# Mutating a nanobody against a Clostridiaceae acylphosphatase

The target, acylphosphatase from a Clostridiaceae bacterium: MVRDFFIIKGYVQGVGFRYFVSYTAKLYDLTGWIKNCDDGSVQMEAQGKKDSLEEFINKIKIGNGFCEIEDIFINEIKPVKNERNFKIIY

The starting nanobody, numbered sequentially along its chain: QVQLVESGGGSVQAGGSLRLSCAASGSISSLKYVGWFRQAPGKEREGVAALLTGDGETYYADSVKGRFTVSLDNAKNTVYLQMNSLKPEDTALYYCAAGYSLYGRINSPSGYAYWGQGTQVTVSA

Here is the predicted structure of the unmutated complex.
């Protein structure tokens, strides 16, 4: 199990991006959270099998057709125990 | 073509402080993040701290949180690593690194394209 923290910059708020990411995370059996930040970026943590997480990253790079991703910064962090869902946080 | 030059390493007793500097030159406008890494003998190079050049946000390894501070002086194109409350396990060769990738793993060596030569930090008990 690996866990990554993500900072996603660009035109990524108000375009359905968090819902796209949340749906995609669930398809790859990832747990974690995603939120909009006051500076216009999106932050998230995602946890799961290493291969699933890499496939997830490749999918979200493509986007949902409505967002413009400028940068994705990824920081590996310690996994958590007993996390069972992927939530959008407000 | 980015060049990174570290300085400020040295020997210090446990509990002491050091400040490392990393001067950047060349085509620096494309840099997205800068980081400090360290490598002790017989170990893999590990991430210590990272700074996003766009907004100045910082990230630290758990082992150094609260003791180390990374900062950027845009006017001098210089990154600093302030190291306080140093421990013998902080002994390592410290590297400055920079990345320009749109998809950067900021705490992994593979996320960085440019590297300095390293500066030695030695902390005695």

All structures and effects described here come from computational prediction rather than measurement.

## Y103L

Tyr103, in the binder's CDR3 loop, rests against the target's Lys61 and Ile72. With leucine here, the modelled interaction gets stronger, and this variant becomes the baseline.

The pose shifts: Leu103 contacts target Asp71, and its backbone hydrogen-bonds to Lys61, Asp71 and Ile72. Binder Tyr33 also bonds to Asp71, while Lys32 loses its salt bridge there. The smaller side chain may let CDR3 settle more closely against the target's strand.

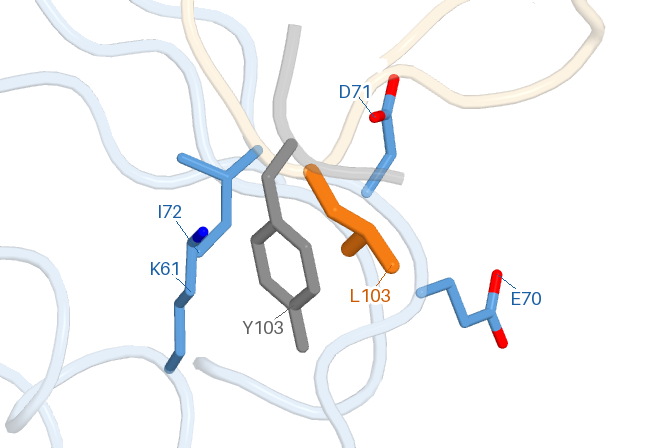
Y103L beside target Lys61, Asp71 and Ile72, with the old side chain gray, the new one orange and target residues blue. Only one of the repeated predictions is pictured each time, with dashes for its possible hydrogen bonds; some don't hold up in repeat predictions, and the text doesn't count them.

## Y33S

In CDR1, Tyr33 hydrogen-bonds to target Asp71 and lies against both it and Phe73. The serine variant is expected to be a much weaker binder and is dropped.

No reliable binding mode emerges. Serine keeps a hydroxyl but is probably too short to cover Phe73.

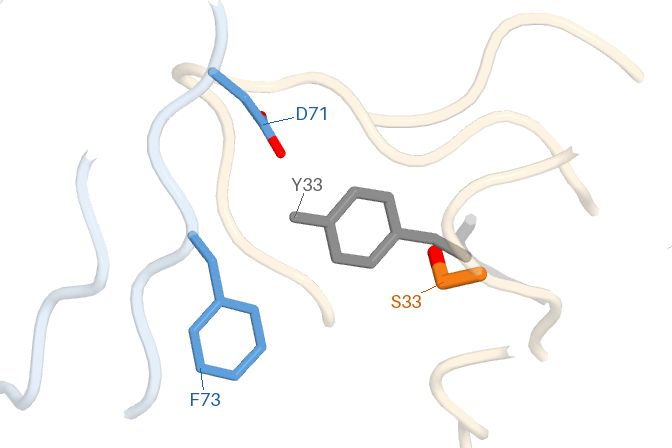
Y33S laid onto the earlier design's pose, with target Asp71 and Phe73.

## R105Y

Arg105 in CDR3 forms salt bridges with target Asp4 and Glu54 and touches Ile74. Tyrosine comes out ahead in the prediction and joins the baseline.

Tyr105 hydrogen-bonds to Asp4 and packs against Asp4, Ile57 and Ile74. Its ring plausibly suits the two isoleucines, while its hydroxyl still gives the acid a partner. Elsewhere, binder Lys32 regains its salt bridge to Asp71 as Tyr33 lets go, and binder Asp55 pairs with target Lys9.

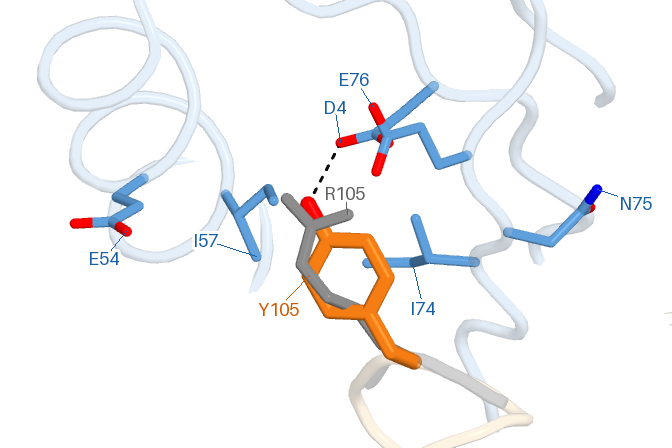
R105Y with target Asp4, Glu54, Ile57 and Ile74.

## Y33I

The binder's Tyr33 now leans only on target Phe73. Isoleucine is predicted to be tolerated, with no real change, so the baseline keeps tyrosine.

Ile33 covers Phe73 too, and binder Ser101 gains hydrogen bonds to target Glu70 and Asp71. Alongside the serine result, this suggests that position 33 needs hydrophobic bulk but can do without a ring.

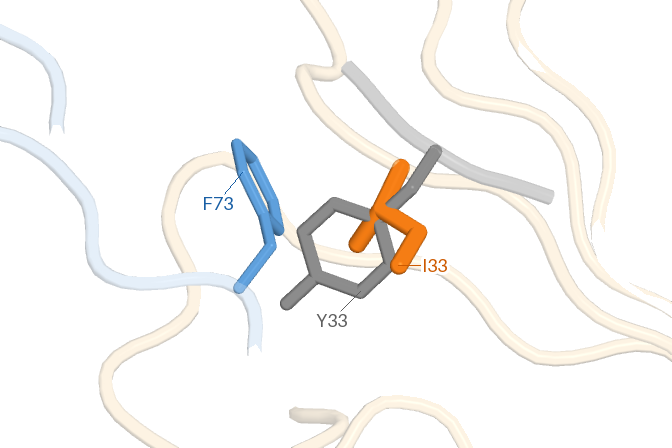
Y33I next to target Phe73.

## K32S

Lys32 in CDR1 makes a salt bridge with target Asp71. Serine leaves the nanobody far less likely to bind, by the model, and is not adopted.

Ser32 touches Phe73 instead, and binder Leu102 loses its contacts with Asp71 and Phe73. In this setting, the lysine may help hold the neighbouring CDR3 in place.

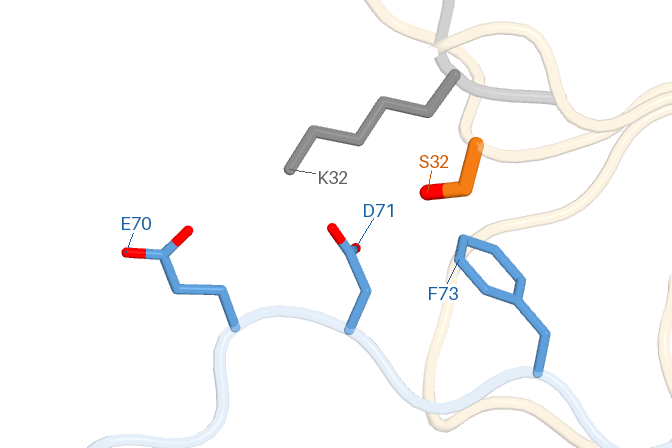
K32S with target Glu70, Asp71 and Phe73.

## Y105M

The binder's Tyr105 hydrogen-bonds to target Asp4 and covers Ile57 and Ile74. With methionine, the modelled interaction gets much weaker, so tyrosine stays.

The complex has no convincing arrangement. Arginine and tyrosine can both donate a hydrogen bond to Asp4 and methionine cannot, which suggests that hydrophobicity alone is insufficient here.

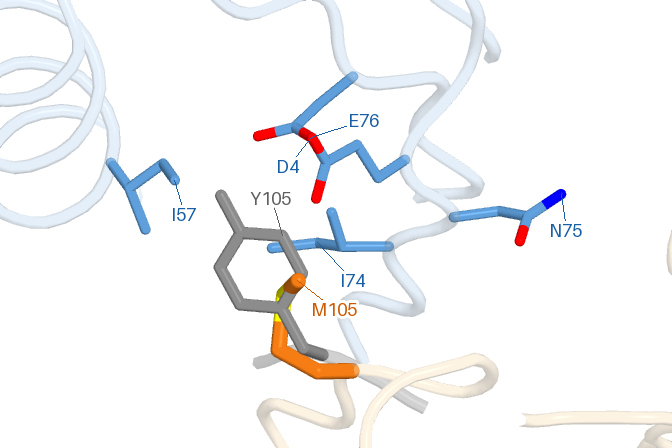
Y105M with target Asp4, Ile57 and Ile74.

## L52P and Y59H

Both positions belong to CDR2, where Leu52 contacts target Phe73 and Tyr59 contacts Asn75. Together, proline and histidine are predicted to be severely damaging, and neither is kept.

The model cannot place this variant with confidence. Proline may distort the backbone, and histidine offers a smaller, more polar ring, but their effects cannot be separated.

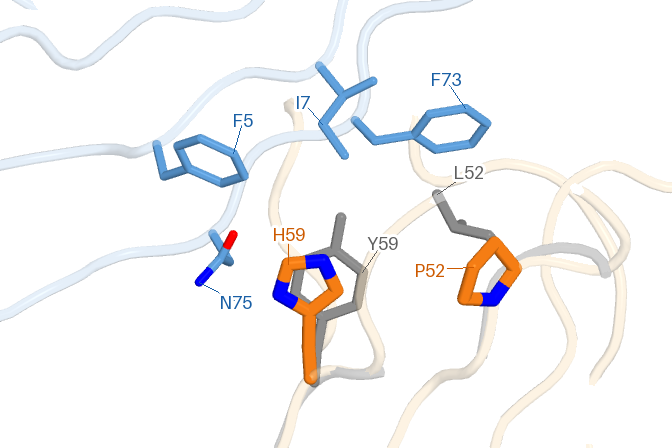
L52P and Y59H laid onto the earlier design's pose, with target Phe5, Ile7, Phe73 and Asn75.

## Y100R and S101K

In CDR3, Tyr100 only grazes target Asp71, and Ser101 brushes Glu70 and Asp71. The double variant is expected to be a stronger binder and becomes the baseline.

Arg100 and Lys101 remain just as peripheral, with the lysine also skimming Ile69, so direct contacts do not explain the gain. Added positive charge near the target's two acids may help at a distance.

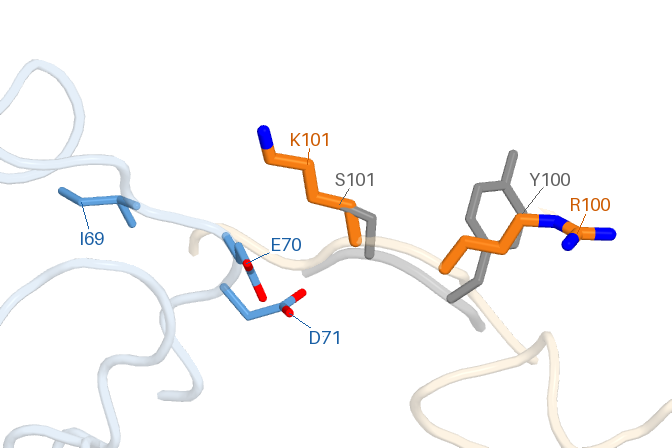
Y100R and S101K near target Ile69, Glu70 and Asp71.

## K32S and Y33I

These CDR1 mutations now come together, replacing the Lys32 salt bridge to target Asp71 and the Tyr33 ring on Phe73. The pair is predicted to be advantageous and is carried forward.

Ser32 hydrogen-bonds to Asp71, and Ile33 keeps the contact with Phe73. Binder Lys101 now rests on Glu70, and Ile106 on Phe73 and Ile74.

Separately, K32S is predicted to be very harmful and Y33I neutral, so context matters. Isoleucine may give serine room to reach Asp71, or the newly added Arg100 and Lys101 may make the charge of Lys32 dispensable.

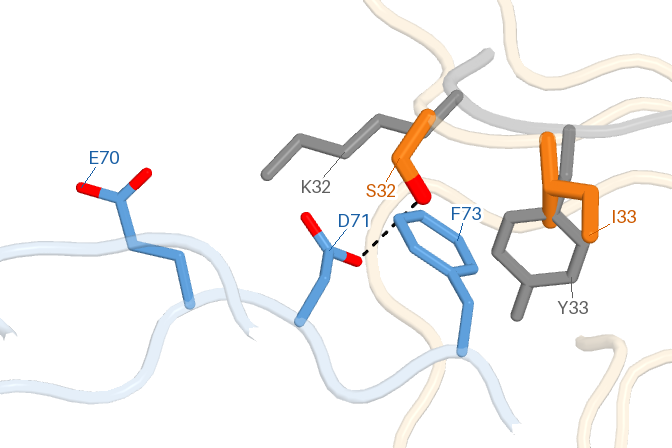
K32S and Y33I with target Glu70, Asp71 and Phe73.

## G104K and I106L

Gly104 in CDR3 pairs backbone to backbone with target Ile72 and Ile74, much as in a β-sheet. Ile106 continues the pairing at Ile74 and lies against Phe73 and Ile74. This variant falls far behind in the prediction and is discarded.

No dependable pose is found. A side chain at 104 could crowd the paired backbones, and leucine favors strands less than isoleucine does. Either could be responsible.

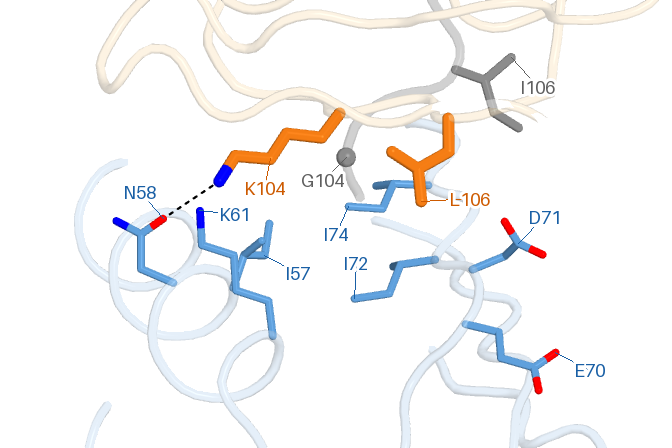
G104K and I106L with target Ile57, Lys61, Ile72 and Ile74.

## S32I, Y59R and G104R

Binder Ser32 hydrogen-bonds to target Asp71, Tyr59 touches Asn75, and Gly104 pairs with Ile72 and Ile74. The triple variant is much less likely to bind, by the model, and the baseline stands.

Its placement is uncertain. Crowding at 104 is again plausible, but the loss of the serine hydroxyl or the tyrosine ring could matter as much.

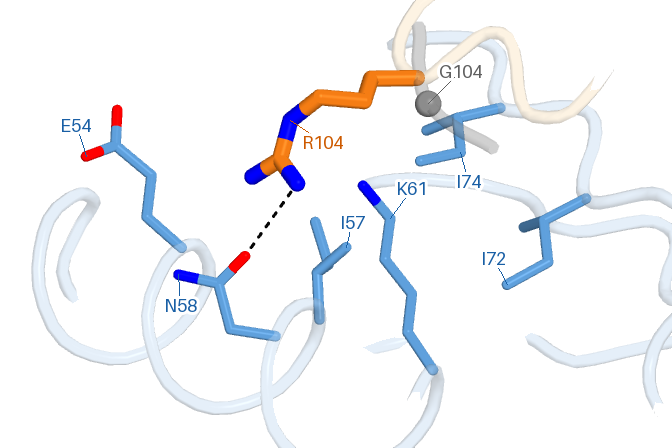
G104R with target Glu54, Ile57, Lys61, Ile72 and Ile74.

## R100G and L102Y

Binder Arg100 sits at the fringe of target Asp71. Leu102 bonds through its backbone to Asp71 and Ile72, with its side chain on Phe73. The modelled interaction gets far weaker with these mutations, and both are rejected.

Gly100 and Tyr102 keep the same contacts, which leaves the drop unexplained. Lost charge, a floppier loop or a poorly accommodated hydroxyl are all possibilities.

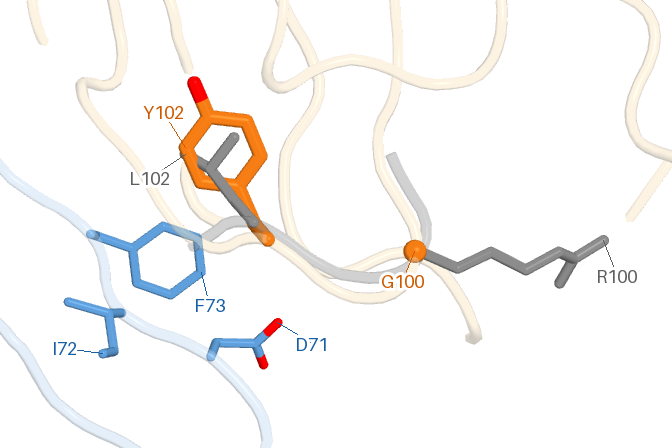
R100G and L102Y with target Asp71, Ile72 and Phe73.

## D55Q

Asp55 in CDR2 forms a salt bridge with target Lys9. Glutamine comes out about level in the prediction, and the baseline retains aspartate.

Gln55 hydrogen-bonds to Asp39 in a target loop instead. One polar contact seems to compensate for the other.

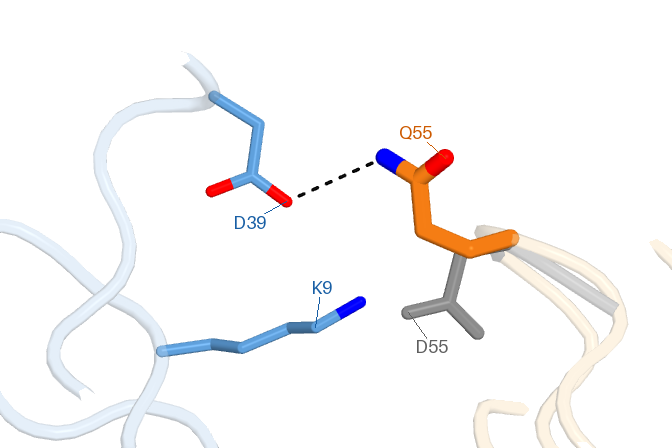
D55Q with target Lys9 and Asp39.

## I33Y, L103Y and Y105R

These mutations restore three starting residues. In the baseline, Ile33 touches target Phe73, Leu103 contacts Lys61, Asp71 and Ile72, and Tyr105 spans Asp4, Ile57 and Ile74. The reversion is expected to be a far weaker binder and is set aside.

The model finds no trustworthy complex. This agrees with the earlier predicted gains at 103 and 105, though it also recreates the unfavorable combination of Ser32 with Tyr33.

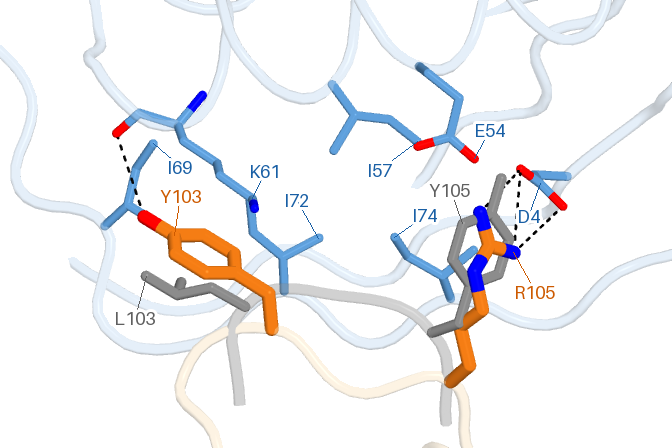
L103Y and Y105R with target Asp4, Glu54, Ile57, Lys61, Ile72 and Ile74.

## S32G

The binder's Ser32 hydrogen-bonds to target Asp71. Glycine is predicted to be highly damaging, so serine remains.

No clear binding mode survives. Position 32 appears to need a side chain that engages Asp71, although glycine may also loosen CDR1.

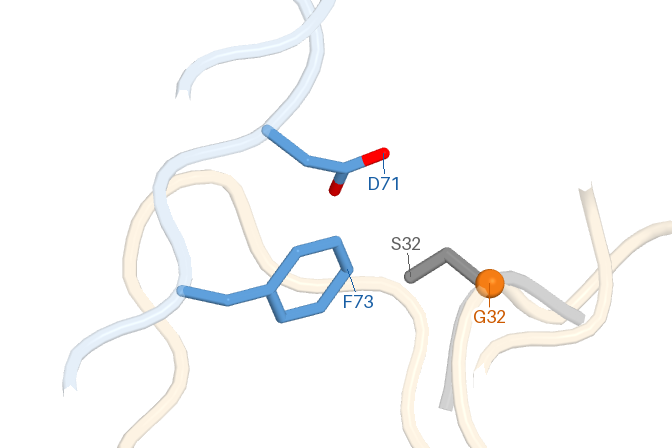
S32G with target Asp71 and Phe73.

## G104F, Y105E and I106F

Binder Gly104 and Ile106 pair with the target strand at Ile72 and Ile74, and Tyr105 between them bonds to Asp4. The variant comes out far behind in the prediction and is not retained.

It cannot be positioned reliably. Glutamate would bring negative charge toward Asp4, and two new rings could obstruct the backbone pairing, but no single cause is isolated.

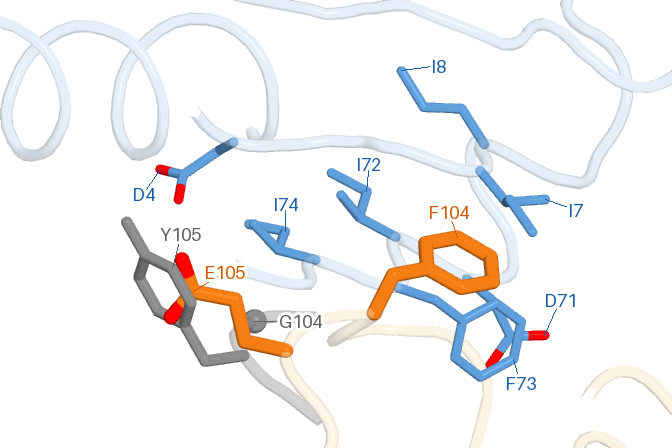
G104F and Y105E laid onto the earlier design's pose, with target Asp4, Ile72, Phe73 and Ile74.

## Y59F, L102F and G111N

Binder Tyr59 contacts target Asn75, and Leu102 lies on Phe73 while its backbone bonds to Asp71 and Ile72. Gly111 in CDR3 has no consistent target contact. This variant is more likely to bind, by the model, and becomes the baseline.

Phe59 reaches target Phe5 as well as Asn75, Phe102 preserves the leucine's contacts, and Asn111 still has no steady partner. Binder Ser32 gains Phe73 and Ile106 gains Asn75, while Leu103 loses Lys61. Better aromatic packing is a reasonable explanation, but the credit belongs to the three mutations jointly.

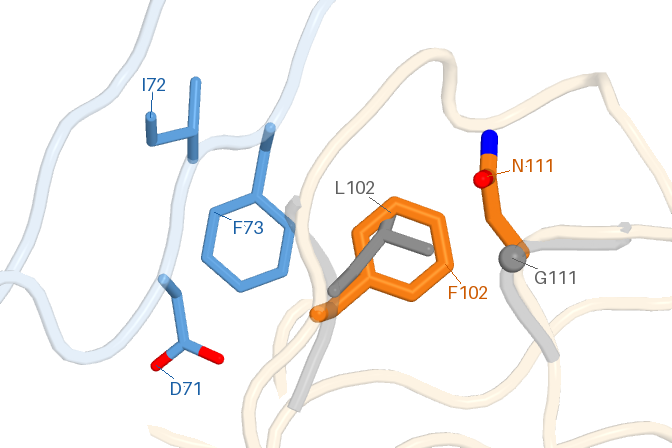
L102F and G111N, shown with target Asp71, Ile72 and Phe73.

## What the predictions favor

The best design carries K32S, Y33I, Y59F, Y100R, S101K, L102F, Y103L, R105Y and G111N. Its interface is confidently modelled, and it is expected to be a much stronger binder than the starting nanobody.

Its sequence: QVQLVESGGGSVQAGGSLRLSCAASGSISSLSIVGWFRQAPGKEREGVAALLTGDGETFYADSVKGRFTVSLDNAKNTVYLQMNSLKPEDTALYYCAAGRKFLGYINSPSNYAYWGQGTQVTVSA

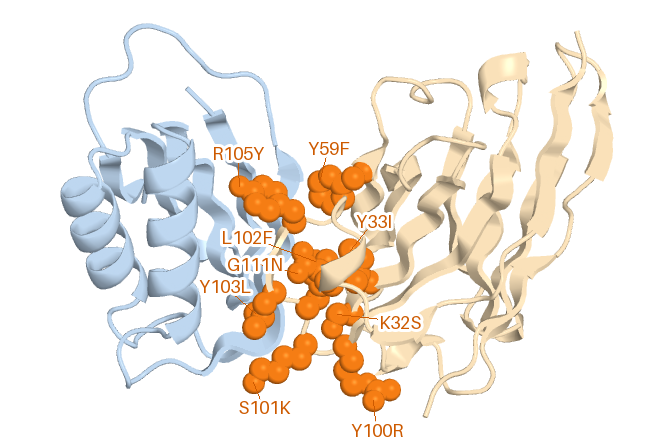
The whole final complex, with the target pale blue, the binder pale orange and side chains that differ from the start as orange spheres.

The predictions favor a CDR3 whose backbone, at positions 102, 104 and 106, pairs with the target strand from Asp71 to Ile74. Glycine is the safest choice at 104, although its replacements are only seen alongside other mutations. Leucine is preferred over tyrosine at 103. Position 105 does best with tyrosine, which offers a ring to target Ile57 and Ile74 and a hydrogen bond to Asp4.

Target Phe73 calls for hydrophobic cover, supplied by binder Ile33, Leu52, Phe102 and Ile106, while Phe59 extends the packing to Phe5 and Asn75. Target Asp71 favors a polar partner at 32, with serine succeeding only in the company of Ile33, Arg100 and Lys101. That basic pair is favored near Glu70 and Asp71, and position 55 accepts aspartate or glutamine.

The predictions argue against glycine at 32, serine at 33, methionine at 105 and the pairing of Ser32 with Tyr33. On less direct evidence, they also discourage proline at 52, bulk at 104, negative charge facing target Asp4 and the combination of Gly100 with Tyr102.